# Design review: a minibinder against a Micrococcus DUF4258 domain-containing protein

Target sequence: MRLILTKHVRDRLRERGITADEVHEVLTPHRVLQSRPGDGPGKAVYLVELPSGRRIEVVTAPPIADAPPSGRVRVVTAWVYGDTA

Starting binder sequence: QTKVQRLMLRVAREKGSEKGLKVINKLLNNGPVTDEELKDKKVARFLAKVFKALEKELGLSSFDELPEEAQDVFFEVLSVFDMSEAEFIALANQ

In silico complex, binder last:
Amino acid sequence: MRLILTKHVRDRLRERGITADEVHEVLTPHRVLQSRPGDGPGKAVYLVELPSGRRIEVVTAPPIADAPPSGRVRVVTAWVYGDTA
Amino acid sequence: QTKVQRLMLRVAREKGSEKGLKVINKLLNNGPVTDEELKDKKVARFLAKVFKALEKELGLSSFDELPEEAQDVFFEVLSVFDMSEAEFIALANQ
């Protein structure tokens, strides 16, 4: 699995205090704390903890579990856990 | 520019959207594209139709089979709309 962050997503995460490098580091199957389906087909939400100790939720397309072994998984968006219901 | 990028531009020209072609060219050349340019629903639908034409020309069955440089162009549009690939493909059917 390769994690992909577009320029748009990187810019939006930076505005929220989240770096692409942090997401690359923590968004791995063994570090996911919780998961749930996304708000549309082909998306899932993952709760992870940043190196700083902050928790974030990350939306991916496709869900990580559905990606082929060498497939690309795109980060759709992310936010700090608890800031948005 | 790769052979896939040239095919993508040819298909886009055949579809005839000046706005859509401008956006594709900017994305392929790492030029500045504003959120306003990408948020245009007509541009998004045009790009979904370009994808469907590429899929047909290349004999693909899924988004993942596109060369990575072509995927990256579409990913920027998907990111603006918070879309999955499935949601994007549905635009081509409208």
């Amino acid at each position: 699995m390769r994690l992909i962050l577009t320029k748009h997503v990187r810019d939006r995460l930076r505005e929220r205090g989240i770096t692409a490098d942090e997401v690359h580091e923590v968004l791995t199957p063994h570090r996911v704390l919780q998961s749930r389906p996304g708000d549309g087909p082909g998306k899932a939400v993952y709760l992870v903890e940043l190196p700083s100790g902050r928790r974030i939720e990350v939306v991916t397309a496709p869900p990580i579990a559905d990606a082929p072994p060498s497939g690309r998984v795109r980060v759709v968006t992310a936010w700090v856990y608890g800031d948005t219901a | 520019q790769t052979k896939v990028q040239r095919l993508m531009l040819r298909v886009a020209r055949e579809k005839g959207s000046e706005k859509g072609l401008k956006v594709i060219n900017k994305l392929l050349n790492n030029g500045p594209v504003t959120d306003e340019e990408l948020k245009d629903k007509k541009v998004a639908r045009f790009l979904a139709k370009v994808f469907k034409a590429l899929e047909k020309e290349l004999g693909l069955s899924s988004f993942d089979e596109l060369p990575e440089e072509a995927q990256d162009v579409f990913f920027e549009v998907l990111s603006v709309f918070d879309m999955s690939e499935a949601e994007f493909i549905a635009l081509a059917n409208q």

Every structure and effect on binding described here was a computational prediction, not a measurement.

## 1. S to E at position 84

The binder with S to E at position 84 was predicted to bind far less avidly than the starting design. Its loop residue S84 had hydrogen-bonded to the backbone of target P41 and rested against G42 and K43. The candidate could not be placed reliably, perhaps because glutamate was too large for that snug site.

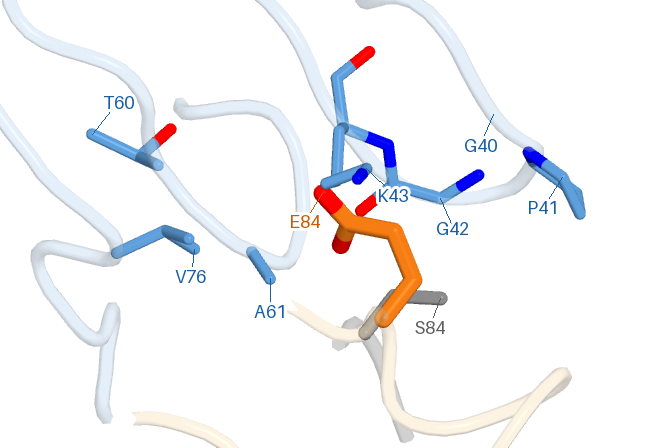
S to E at position 84, overlaid on the earlier pose near target P41, G42 and K43, with the old side chain gray, the new one orange and target residues blue. These views use one predicted model apiece and draw its polar contacts as dashes; the text goes by what most predictions agree on, which may be fewer bonds.

## 2. E to K at position 85

My read on E to K at position 85: probably a large loss in predicted affinity. Binder E85, in helix 6, had formed a salt bridge with target R74. No dependable pose emerged with lysine, which presumably turned that attraction into repulsion.

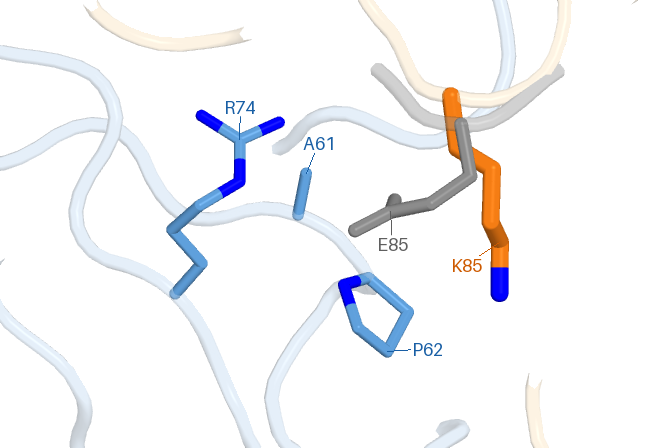
E to K at position 85, overlaid on the earlier pose near target A61, P62 and R74.

## 3. V to Y at position 80

With V to Y at position 80, modelled binding far surpassed that of the running best, and the mutation was kept. Both side chains lay against target H8 from helix 5, while binder E76 stopped packing against target T6. The aromatic ring plausibly gave the histidine a broader surface than valine could.

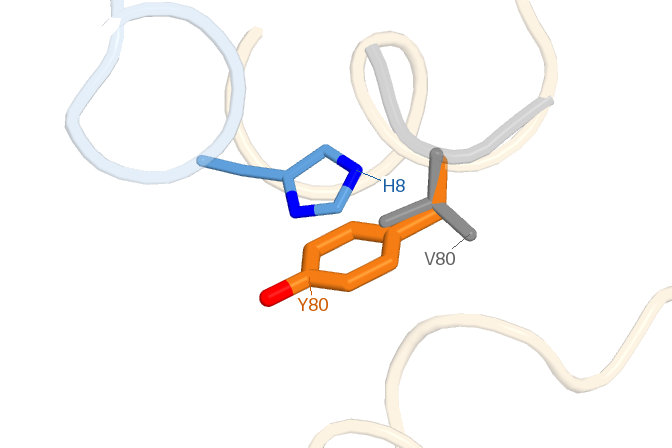
V to Y at position 80, beside target H8.

## 4. F to A at position 51 and A to Q at position 86

The binder bearing F to A at position 51 and A to Q at position 86 was computed to engage the target more tightly, and became the running best. Position 51, in helix 4, had no lasting target contact either way. In helix 6, Q86 settled against target P41, which alanine had only grazed. Binder F75 also gained contact with target R72, and binder E87 with target G40. Fuller coverage of the target loop may have helped, but neither mutation was tested alone.

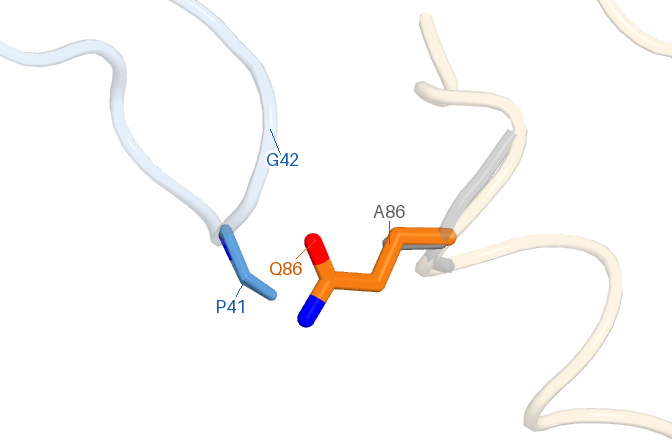
A to Q at position 86, beside target P41 and G42.

## 5. Q to A at position 5

The candidate with Q to A at position 5 showed a predicted gain in affinity and was carried forward. Neither residue at this helix 1 position held a target contact, and binder F75 lost its packing against target R72. The contacts did not explain the gain.

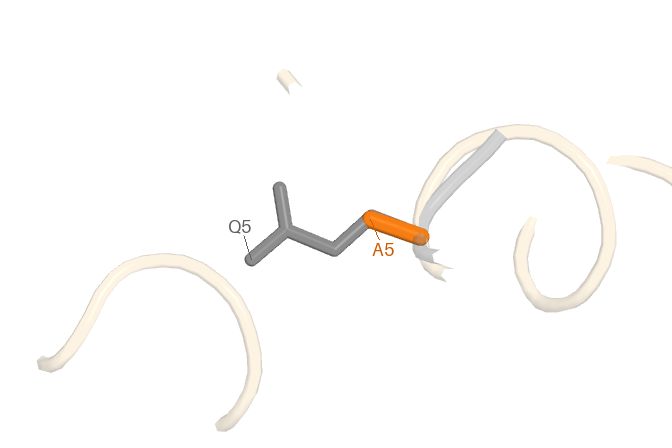
Q to A at position 5, with no target residue close enough to draw.

## 6. E to Q at position 87

Changing E to Q at position 87 was expected to leave the binder far less able to bind. In helix 6, E87 had lain against target G40 and P41 and formed a salt bridge with K43, despite the target's like-charged D39 nearby. The neutral amide yielded no trustworthy pose, suggesting that the attraction had outweighed the repulsion.

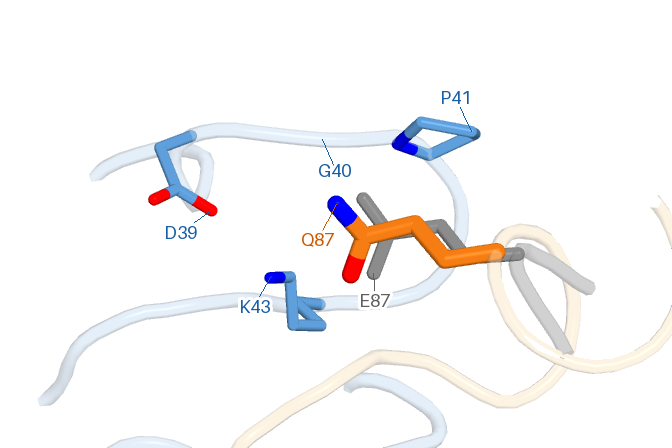
E to Q at position 87, overlaid on the earlier pose near target D39, G40, P41 and K43.

## 7. Y to F at position 80

The binder with Y to F at position 80 was predicted to bind about as avidly as the running best, so tyrosine stayed. Both rings leaned on target H8, which implied that the ring mattered and the hydroxyl added little.

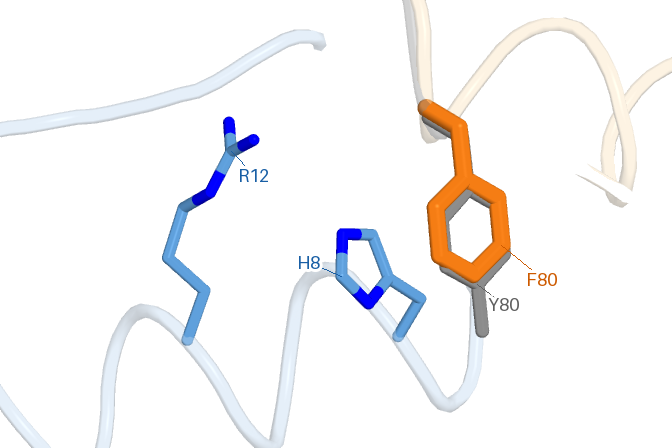
Y to F at position 80, with target H8 and R12.

## 8. R to K at position 13

My read on R to K at position 13: probably no real difference in modelled affinity. The swap preserved a positive charge in helix 1, where neither side chain consistently reached the target. Arginine was retained.

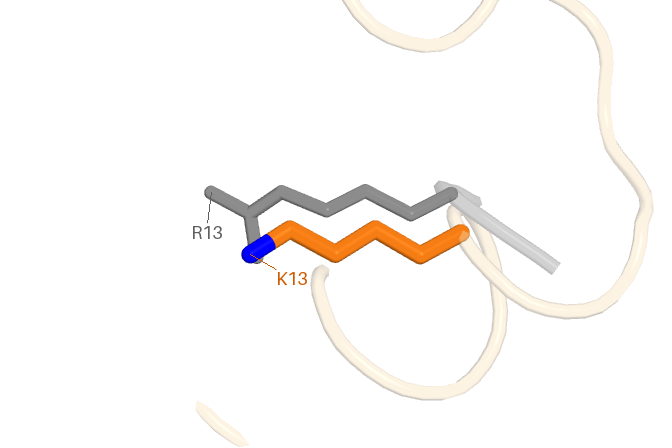
R to K at position 13, with no target residue close enough to draw.

## 9. S to K at position 79 and D to E at position 82

With S to K at position 79 and D to E at position 82, computed binding trailed far behind that of the running best. Binder S79, in helix 5, had nestled against target T6 and H8, hydrogen-bonding to T6 and, through its backbone, to R12. The binder's loop residue D82 had made a salt bridge with target R12, a backbone hydrogen bond to K43 and contact with V76. No reliable complex emerged. Longer side chains may have crowded this patch, though their separate effects were unresolved.

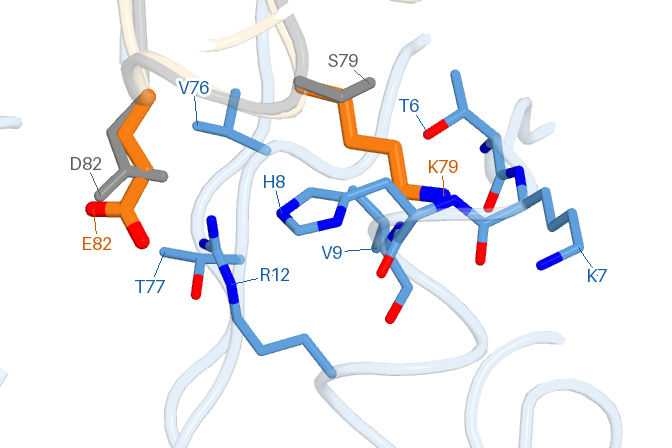
S to K at position 79 and D to E at position 82, overlaid on the earlier pose near target T6, H8, R12 and V76.

## 10. D to E at position 82 and E to Q at position 87

The binder bearing D to E at position 82 and E to Q at position 87 was modelled as engaging the target less tightly than the running best. Binder E82 kept the backbone bond to target K43 and touched V76 and T77, but lost the R12 salt bridge. Binder Q87 stayed against target P41, left G40 and held K43 by a hydrogen bond instead of a salt bridge. Weaker charge pairing was a likely cause. The contacts did not explain why this pair fared less badly than Q87 alone.

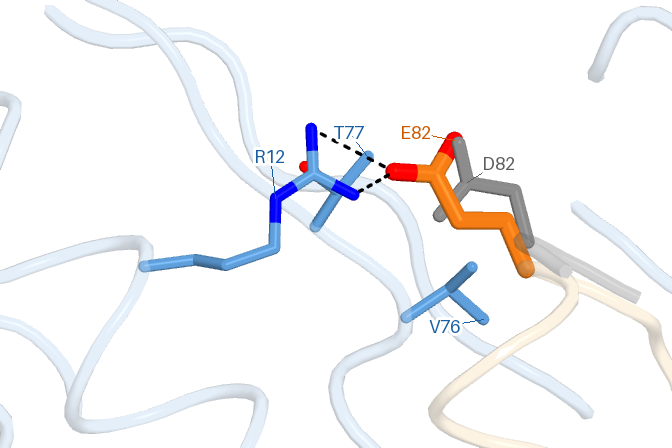
D to E at position 82, with target R12, V76 and T77.

## 11. S to G at position 79 and Y to V at position 80

For S to G at position 79 with Y to V at position 80, the prediction was a loss in affinity. Binder G79 gave up the hydrogen bonds to target T6 and R12 and merely brushed H8, R74 and V76. Binder V80 still met target H8, but undid the gainful mutation of candidate 3, so glycine's own cost remained uncertain.

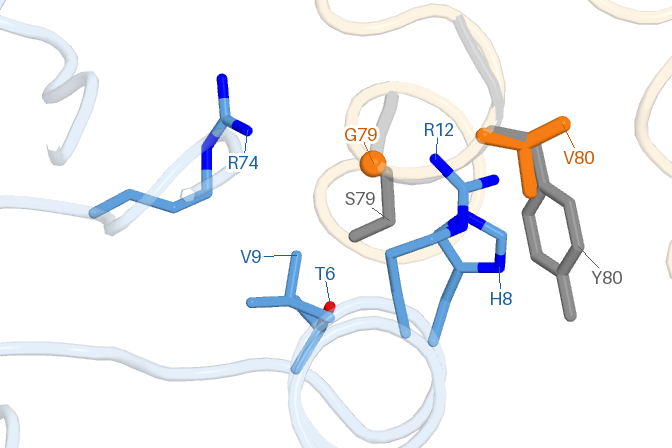
S to G at position 79 and Y to V at position 80, with target T6, H8, R12 and R74.

## 12. E to V at position 87

Changing E to V at position 87 was predicted to leave the binder much less able to bind. Short, nonpolar valine could not replace glutamate's salt bridge to target K43, and the candidate found no convincing placement. Together with the glutamine results, this pointed to a need for negative charge here.

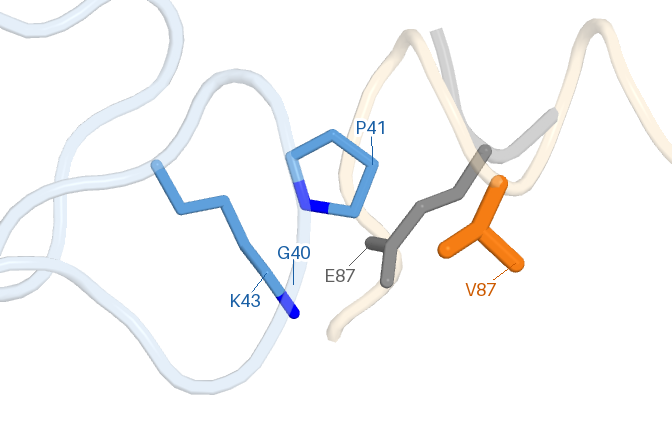
E to V at position 87, overlaid on the earlier pose near target G40, P41 and K43.

## 13. F to L at position 75 and E to Q at position 87

The binder with F to L at position 75 and E to Q at position 87 was expected to bind far less avidly than the running best. Binder F75, in helix 5, had covered target I4 and R74, while binder E87 had paired with target K43. The new pose was uncertain. Because Q87 alone had already caused a large loss, this candidate said little about leucine.

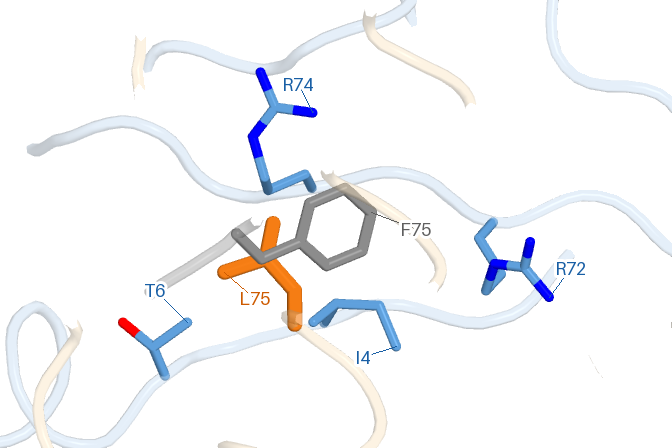
F to L at position 75, with target I4, T6, R72 and R74.

## 14. L to F at position 47 and F to H at position 81

My read on L to F at position 47 with F to H at position 81: probably a gain in computed affinity. Both mutations were kept. Neither position, in helices 4 and 5 respectively, made a persistent target contact before or after, and binder D82 lost its packing against target V76. A shift within the binder's own fold was possible, but the contacts offered no explanation.

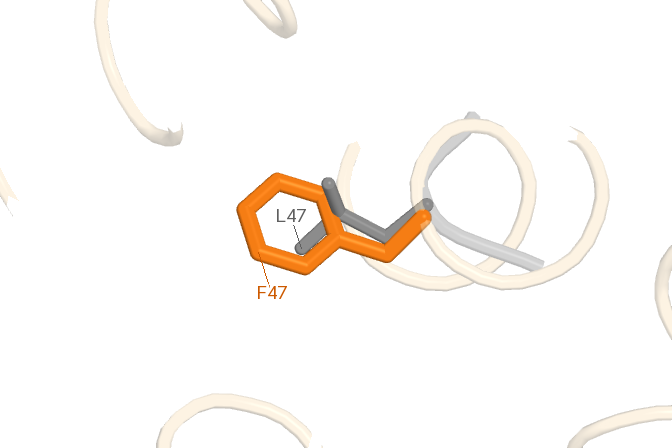
L to F at position 47, with no target residue close enough to draw.

## 15. F to Q at position 75 and Q to L at position 86

With F to Q at position 75 and Q to L at position 86, predicted binding fell far short of the running best's. Binder F75 had pressed against target I4 and R74, and binder Q86 against target P41. The candidate had no well-defined pose. A polar amide may have been a poor substitute for the hydrophobic ring, although L86 could also have contributed.

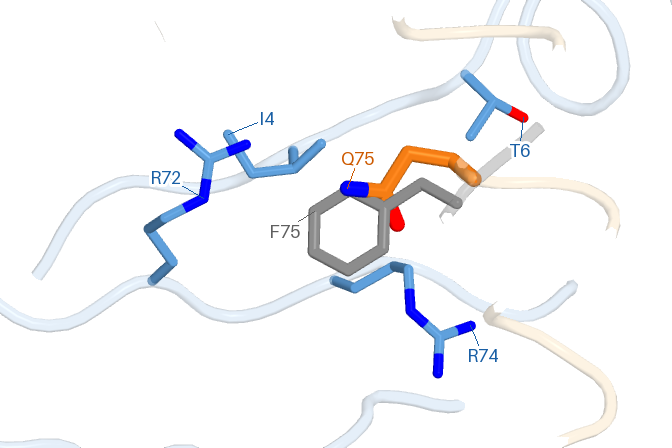
F to Q at position 75, with target I4, T6, R72 and R74.

## 16. Y to Q at position 80 and S to T at position 84

The binder bearing Y to Q at position 80 and S to T at position 84 was computed to engage the target far less tightly than the running best. It could not be positioned with confidence. Glutamine removed the ring beside target H8, and threonine added a methyl group where serine had fitted against target P41, G42 and K43. Either or both could have been responsible.

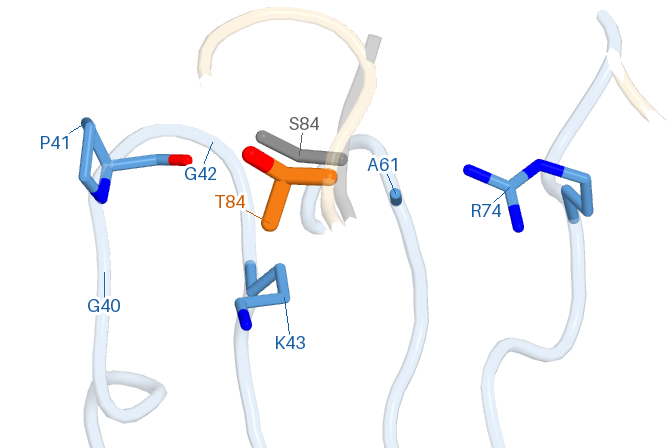
S to T at position 84, overlaid on the earlier pose near target P41, G42 and K43.

## The final design

Candidate 14 was the best overall, with predicted binding far better than the starting design's. It carried Q to A at position 5, L to F at position 47, F to A at position 51, V to Y at position 80, F to H at position 81 and A to Q at position 86.

Final binder sequence: QTKVARLMLRVAREKGSEKGLKVINKLLNNGPVTDEELKDKKVARFFAKVAKALEKELGLSSFDELPEEAQDVFFEVLSYHDMSEQEFIALANQ

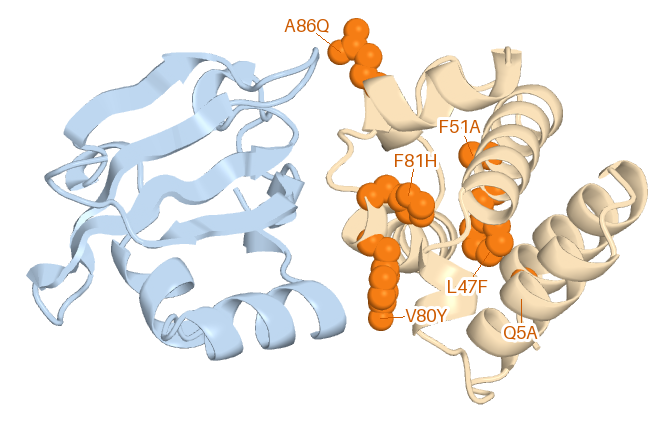
The whole final complex, with the target pale blue, the binder pale orange and side chains that differ from the start as orange spheres.

## What this target wants from a binder

The final interface, modelled with confidence, rested on binder helix 5, helix 6 and the loop between them. The predictions favored acidic side chains facing the target's basic ones: binder E85 with target R74, binder E87 with target K43 and, on less direct evidence, binder D82 with target R12. Binder E68 also paired with target R2 and R72, and binder D72 with target R72, though neither position was varied.

For packing, the predictions favored an aromatic ring, Y or F, at binder position 80 against target H8, and a small serine at 84 against the target's P41 to K43 loop. Binder F75 over target I4 and R74, binder S79 beside target T6 and binder Q86 on target P41 looked worth keeping, although each was changed only alongside another mutation.

The predictions argued against reversing the charge at binder position 85, neutralizing 87, enlarging 84 or giving up the ring at 80.